Reviewing a minibinder against a Rossellomorea SCP2 domain

A tryptophan, the only one in the target's sequence, sits on a helix at the binding site of this SCP2 domain-containing protein from Rossellomorea. Leucines, a tyrosine, a histidine and several charged residues make up much of the surrounding site. The binder is a helical miniprotein of 94 residues.

Target sequence: MINHLETLIEQCRSKYHLQLLFPSNPFILDFQCEDQRYTISLSNKECKIVEDPMAHDPQFVIQGNEDMIACLLEGEELLSRMVENNQLDIKGGYRQLLFIESVLWLTRPVVKETVEI

Starting binder: SERRYRRALVRLAEEAEAAGPKMLGLFKILLVAIPSSKEGMSPKTLFKILLKAYVADDLVETGEAEGKSWDEFKKAVKKRAKKIRERFEELVAQ

Structure prediction before any mutation:
């Protein structure tokens, strides 16, 4: 879980064109998995994993088991598709869903599936 | 080709001057993002994903999302995004 989020934050920090998508006021996103909670903060000033999640109210929540959240963060499926298929639950608005879906898709790990012979 | 996509985005940005500042911002971001893509993601797919998010922002900003259910808002976003995407594809084909 934490390794996927670290990769996501690295991509958000490194890709200049993504920072143009981010708001000036932090967008607070929760990932809730069983009895664990991970919070990230996205803004055009900084992107980070939040160390004290109780300090912020999330604007969007993604709930699911660890395998489903990993599937999402690895870019195997779109967030909206996983919600429609009941693989994840969300709390928040459709606008927020679309923003996060765009961020997750654009930051998905670059998988060069090279079939070497 | 990337050059055709770039030309089409410039033309959309010119047309979007009347459509609102959020759409203009999207086209500027796409012009930066397409040359930098290393993921094998097609420019068409990238446009399609980002477009809906920006259309949703425009609808909220103009108040057109007020009073809509989740499904009604989703349909409005999809309908407007489809029209813009179809225009983009026309411009790419030129």
């Amino acid at each position: 879980m934490i390794n996927h989020l670290e990769t996501l934050i690295e991509q958000c920090r490194s890709k200049y064109h993504l920072q143009l998508l981010f708001p000036s006021n932090p967008f607070i996103l929760d990932f809730q998995c069983e009895d664990q909670r991970y919070t990230i903060s996205l803004s055009n000033k900084e992107c980070k994993i939040v160390e004290d999640p109780m300090a912020h109210d999330p604007q969007f929540v993604i709930q699911g088991n660890e395998d489903m959240i990993a599937c999402l963060l690895e870019g195997e499926e779109l967030l909206s598709r996983m919600v429609e298929n009941n693989q994840l639950d969300i709390k928040g608005g459709y606008r927020q869903l679309l923003f996060i879906e765009s961020v997750l898709w654009l930051t998905r790990p670059v998988v060069k599936e090279t079939v070497e012979i | 080709s990337e050059r055709r996509y770039r030309r089409a985005l410039v033309r959309l940005a010119e047309e979007a001057e009347a459509a609102g500042p959020k759409m203009l911002g999207l086209f500027k971001i796409l012009l930066v993002a397409i040359p930098s893509s290393k993921e094998g993601m097609s420019p068409k797919t990238l446009f399609k994903i980002l477009l809906k998010a920006y259309v949703a922002d425009d609808l909220v900003e103009t108040g057109e999302a007020e009073g809509k259910s989740w499904d009604e808002f989703k349909k409005a976003v999809k309908k407007r995004a489809k029209k813009i995407r179809e225009r983009f594809e026309e411009l790419v084909a030129q």

All structures and binding outcomes here are computed from modelled interfaces, not measured. Each variant changes binder residues and is compared with the parent sequence, the best design up to that point.

Met41Gln changes a loop residue that only grazes the target's Trp105. The predicted association is favored over the parent sequence, and the change is kept. Gln41 lightly touches Trp105 and Arg108, and the binder's Thr45 now packs against Trp105. An amide may suit this partly polar edge better than methionine.

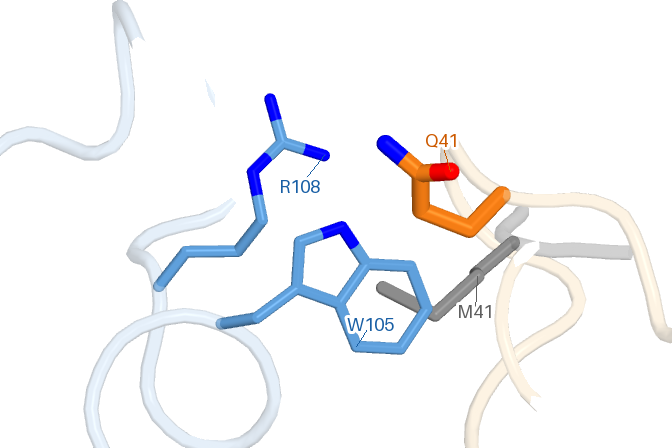
Met41Gln near target Trp105 and Arg108, with the old side chain gray, the new one orange and target residues blue. Throughout, dashed lines are the polar contacts of just the one model drawn; a bond that most other predictions lack is treated as absent in the text.

Ser36His alters a helix 2 residue that brushes the target's His17. The edited binder is predicted to bind about as strongly, so the parent sequence stands. His36 merely grazes target Lys112, apparently trading one marginal contact for another.

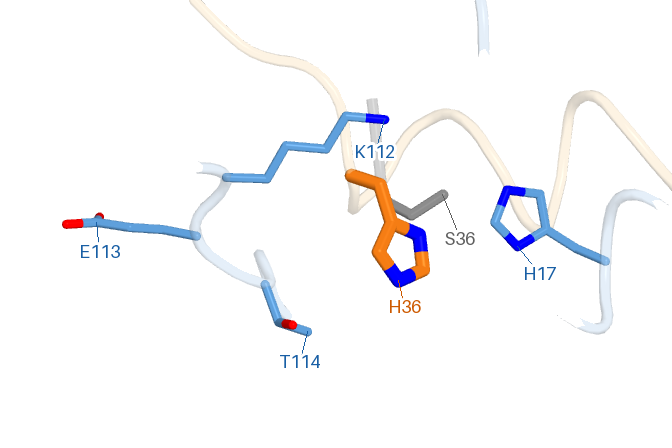
Ser36His with target His17, Lys112, Glu113 and Thr114.

Phe73Thr replaces a helix 4 ring that packs against the target's Tyr94. Its predicted effect on binding is strongly unfavorable, and it is dropped. The complex cannot be modelled with confidence. Threonine is probably too small and polar to replace the ring against the tyrosine.

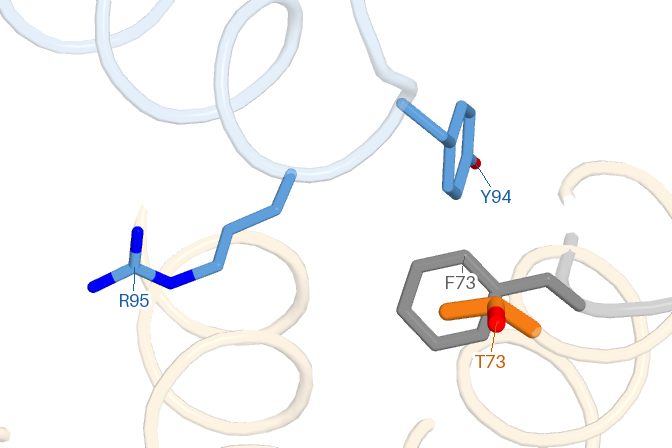
Phe73Thr with target Tyr94 and Arg95.

Lys74Phe changes the next residue, which rests on target Tyr94 and forms a salt bridge with target Glu84. With this change, predicted binding is much poorer, and Lys74 stays. No reliable binding arrangement emerges. Lysine offers both a hydrocarbon stem and a charged tip, and phenylalanine presumably fails to replace the latter.

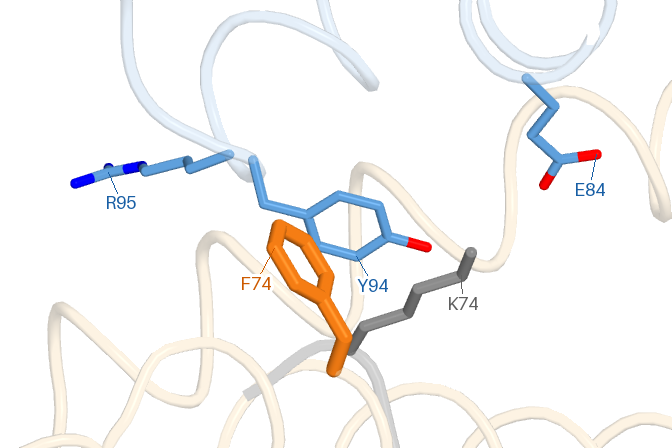
Lys74Phe, laid onto the parent's pose, with target Glu84, Tyr94 and Arg95.

Ile49Leu swaps isomers on helix 3, where isoleucine packs against the target's Ser102 and Trp105. Think of it as a predicted downgrade to binding, and it is set aside. Leu49 keeps Trp105 and reaches target Leu78 but leaves Ser102, suggesting that the position of the branch matters.

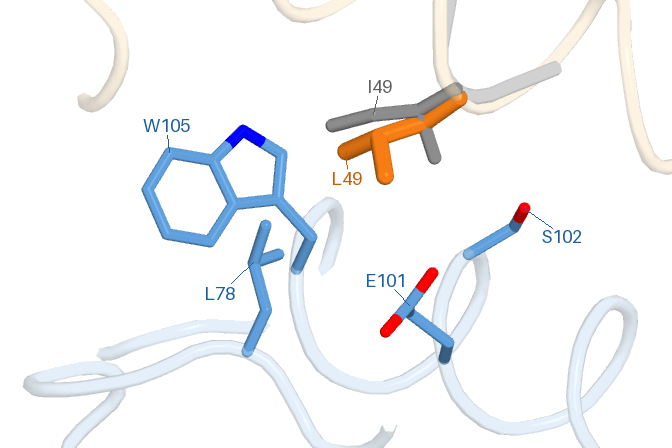
Ile49Leu with target Leu78, Glu101, Ser102 and Trp105.

Lys52Ser shortens a helix 3 residue lying against the target's Leu98. Computed against the parent sequence, the outcome is flat for binding, and the change is not adopted. Serine still contacts Leu98, so lysine's length and charge seem dispensable.

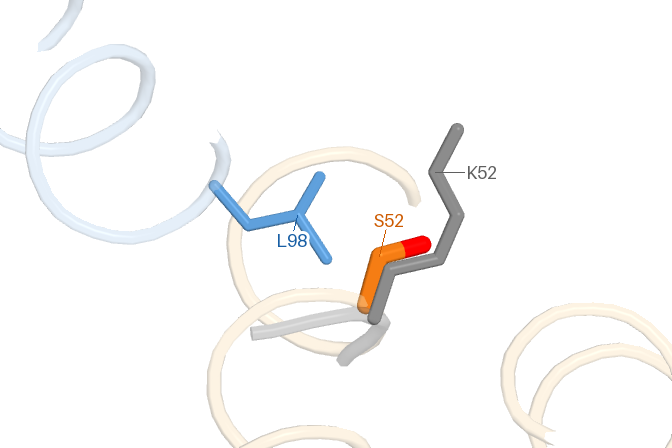
Lys52Ser with target Leu98.

Ile49Phe puts a ring in place of the isoleucine touching target Ser102 and Trp105. The predicted association is heavily disfavored, and Ile49 remains. The model finds no dependable placement for the binder. Together with the leucine variant, this suggests a snug space where shape matters more than added hydrophobic bulk.

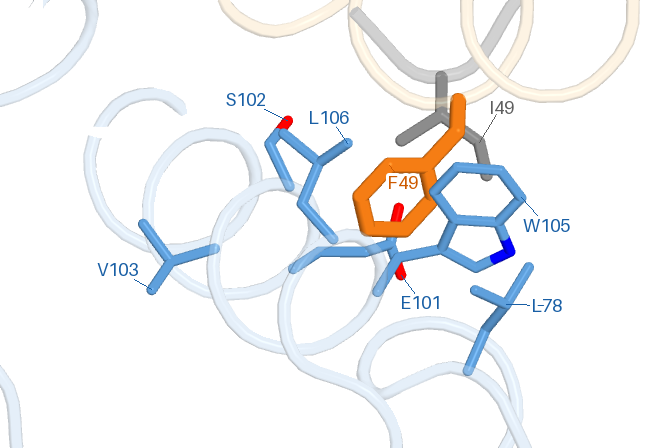
Ile49Phe, laid onto the parent's pose, with target Leu78, Glu101, Ser102, Val103, Trp105 and Leu106.

Trp70Phe shrinks a helix 4 aromatic that covers the target's Ile90, Gly93, Tyr94 and Leu97. This binder is predicted to bind more strongly and becomes the parent sequence. Phe70 gives up Leu97 but keeps the rest, while the binder's Lys78 gains a salt bridge with target Glu84. The smaller ring may let the helix settle more comfortably.

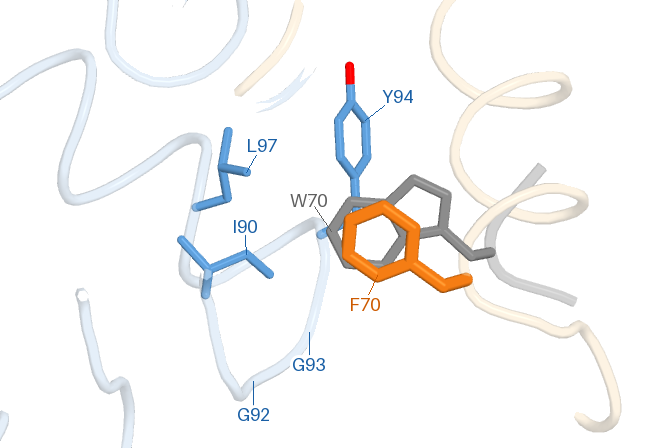
Trp70Phe with target Ile90, Gly92, Gly93, Tyr94 and Leu97.

Val32Glu adds a charge to helix 2 where valine packs against the target's His17. The predicted effect on binding is about nil, and valine is retained. Glu32 also packs against His17, perhaps because its carbon stem can stand in for valine.

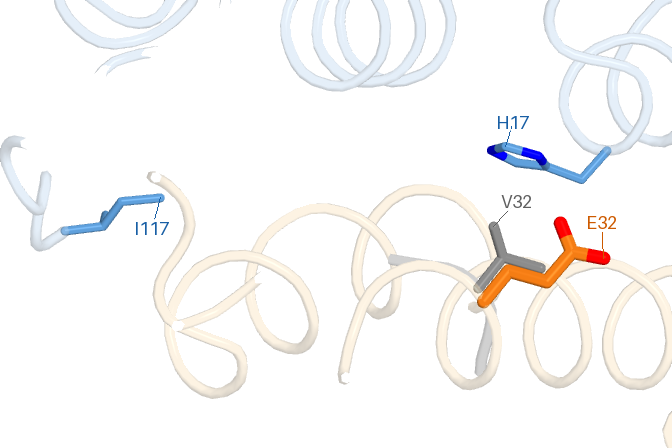
Val32Glu with target His17 and Ile117.

Pro35Ala + Ser36Ala changes adjacent helix 2 residues, neither in steady contact with the target in the parent sequence. Predicted binding is much better, and both changes carry forward. Ala35 packs against target His17, and Ala36 brushes His17 and Leu106. The binder's Leu31 gains target Leu20, and its Val32 gains Leu20 and Leu21. Lost are binder Ile29's contact with Leu21, binder Leu46's packing on Leu106 and the Lys78 salt bridge. Alanine favors helices more than proline or serine, so a more regular helix may sit better here, though neither change can be credited alone.

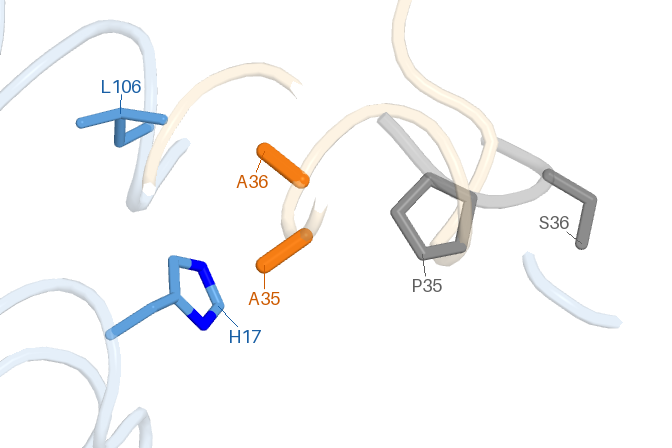
Pro35Ala + Ser36Ala with target His17 and Leu106, the old binder laid onto the new pose.

Leu46Val + Phe47Tyr alters helix 3, where Leu46 only skims the target's Trp105 and Leu106 and Phe47 has no steady target contact. The pair counts as a predicted upgrade and joins the parent sequence. Val46 packs against Leu106 and the binder's Leu50 gains target Leu21, although binder Gln41 loses a hydrogen bond to Trp105. Tyr47 still has no steady partner on the target. Closer seating of the helix is a plausible reason, but the two contributions cannot be separated.

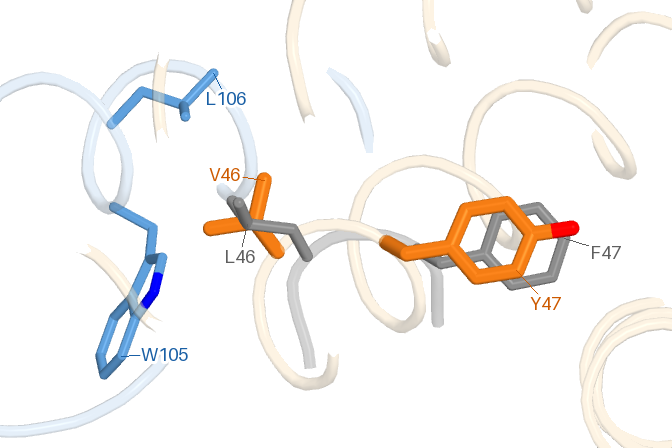
Leu46Val + Phe47Tyr with target Trp105 and Leu106.

Gly40Ser + Ala53Lys changes a loop glycine that grazes target Glu113 and a helix 3 alanine resting on target Leu98. The computed outcome is flat for binding, so neither is kept. Ser40 has no steady contact, Lys53 lies against target Leu21 and Phe99 instead, and the binder's Val32 loses target Leu106. Gains and losses may cancel.

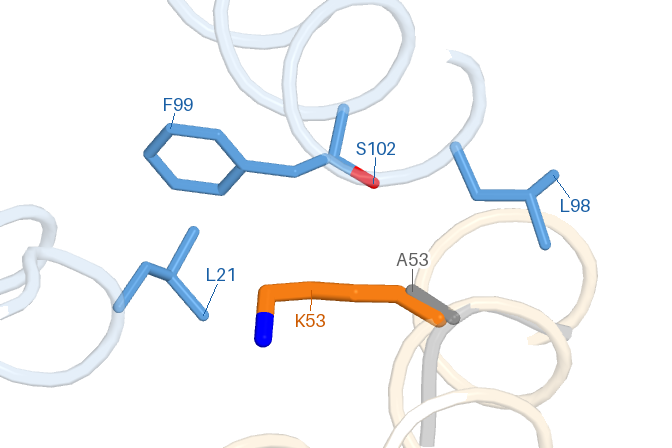
Ala53Lys with target Leu21, Leu98, Phe99 and Ser102.

Lys52Leu + Lys78Glu replaces the helix 3 lysine on target Leu98 and the helix 4 lysine that, in this parent sequence, again pairs with target Glu84. The predicted association is strongly disfavored, and both lysines stay. Leu52 keeps Leu98, but Glu78 loses the salt bridge and only brushes target Tyr94. The binder's Gln41 also exchanges a hydrogen bond to target Arg108 for one to the Trp105 backbone. An acid placed near Glu84 is the likelier cause, though it is not tested alone.

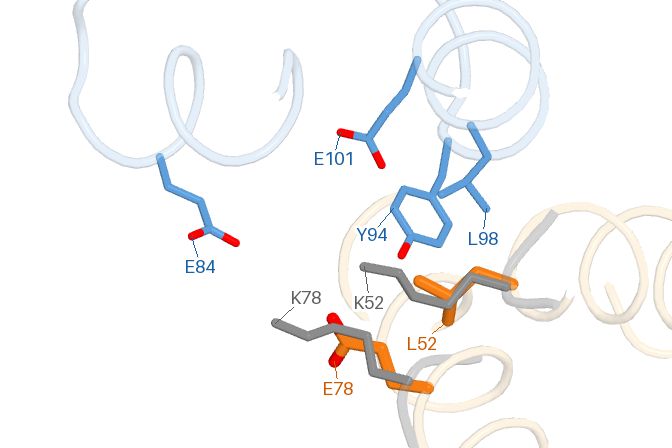
Lys52Leu + Lys78Glu with target Glu84, Tyr94, Leu98 and Glu101.

Leu31Ala + Phe73Ile trims a helix 2 residue packed on target Leu20 and the helix 4 ring packed on target Tyr94. This variant is predicted to bind far less strongly and is discarded. Ala31 scarcely reaches Leu20, Ile73 still contacts Tyr94, and the binder's Gln41 loses its bond to target Arg108. Reduced hydrophobic coverage at either position could be responsible.

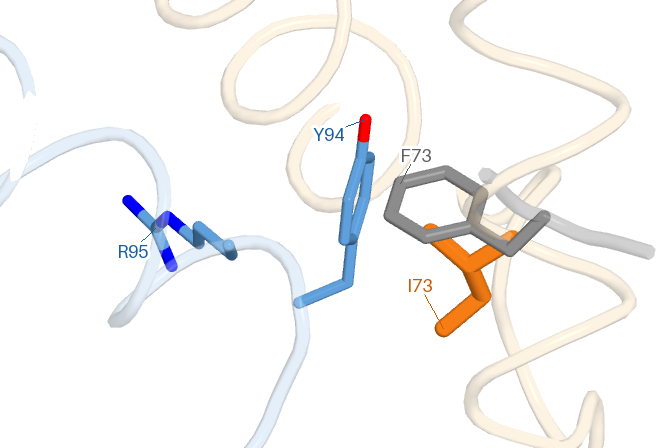
Phe73Ile with target Tyr94 and Arg95.

Glu39Leu replaces a helix 2 acid that forms a salt bridge with the target's Lys15. The predicted effect is strongly unfavorable, and Glu39 stays. Leucine touches Lys15 but cannot pair with its charge. The binder's Gln41 loses hydrogen bonds to target Arg108 and the Leu106 backbone, bonding to the Trp105 backbone instead. The salt bridge may help position the adjoining loop.

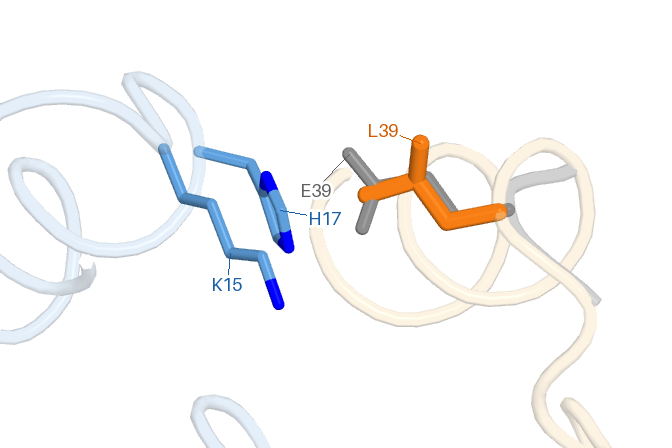
Glu39Leu with target Lys15 and His17.

Glu2Ile + Glu39Gln changes a helix 1 residue that grazes target Thr114 and Val115, along with the partner of target Lys15. Predicted binding is poorer, and the pair is dropped. Ile2 has no steady contact, and Gln39 touches Lys15 without a salt bridge. The binder's Gln41 shifts as before, and its Leu31 leaves target Leu20. This fits a need for charge at position 39, although Glu2Ile may contribute.

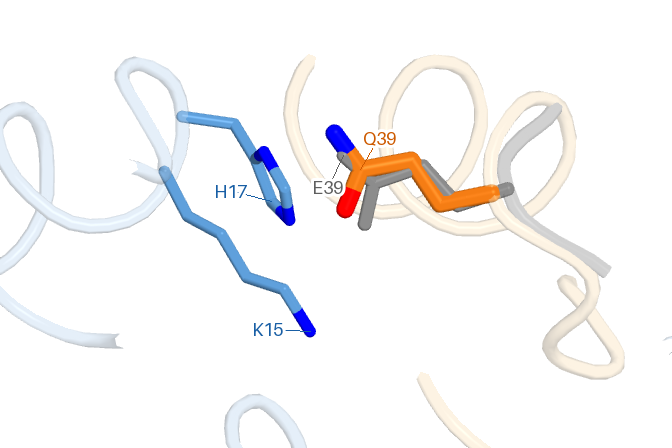
Glu39Gln with target Lys15 and His17.

Ser1Leu + Ala35Tyr changes the binder's N-terminal residue, which brushes target Ile117, and the helix 2 alanine against target His17. The pair is a predicted downgrade and is not kept. Leu1 has no steady contact, Tyr35 still packs against His17, and the binder's Gln41 makes the same exchange of hydrogen bonds. The bulky ring may nudge helix 2 and its loop, but neither change is isolated.

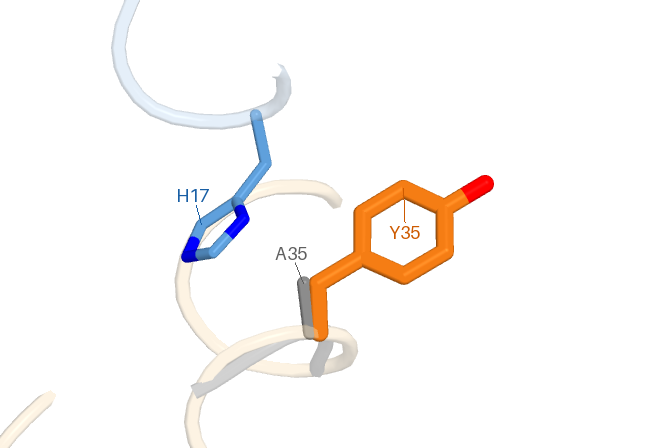
Ala35Tyr with target His17.

The best design overall carries Pro35Ala + Ser36Ala + Met41Gln + Leu46Val + Phe47Tyr + Trp70Phe. It is predicted to bind far better than the starting binder, with a confidently modelled interface.

Final binder: SERRYRRALVRLAEEAEAAGPKMLGLFKILLVAIAASKEGQSPKTVYKILLKAYVADDLVETGEAEGKSFDEFKKAVKKRAKKIRERFEELVAQ

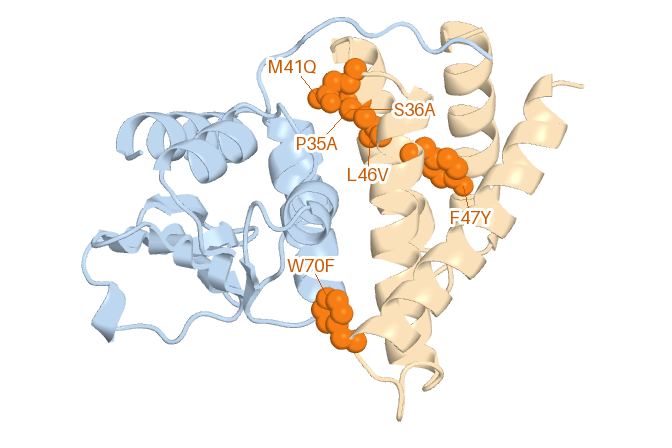
The whole final complex, with the target pale blue, the binder pale orange and side chains that differ from the start as orange spheres.

The predictions favor closely fitted hydrophobic side chains bordered by charge pairs. On the binder's helix 2, Leu31, Val32 and Ala35 cover the target's His17, Leu20 and Leu21, with alanines at 35 and 36 preferred to the original proline and serine. On helix 3, Val46 meets target Leu106, and position 49 favors isoleucine against Ser102 and Trp105. On helix 4, phenylalanines at 70 and 73 suit the surface around target Tyr94.

Among polar contacts, the predictions favor binder Glu39 opposite target Lys15, binder Lys74 and probably Lys78 opposite Glu84, and binder Gln41 bonded to Arg108 and the Leu106 backbone. The salt bridge from binder Asp57 to target Arg95 is present at start and finish but untested. Position 52 tolerates serine. The models argue against neutralizing positions 39 or 74, an acid at 78, leucine or phenylalanine at 49, and giving up the ring at 73.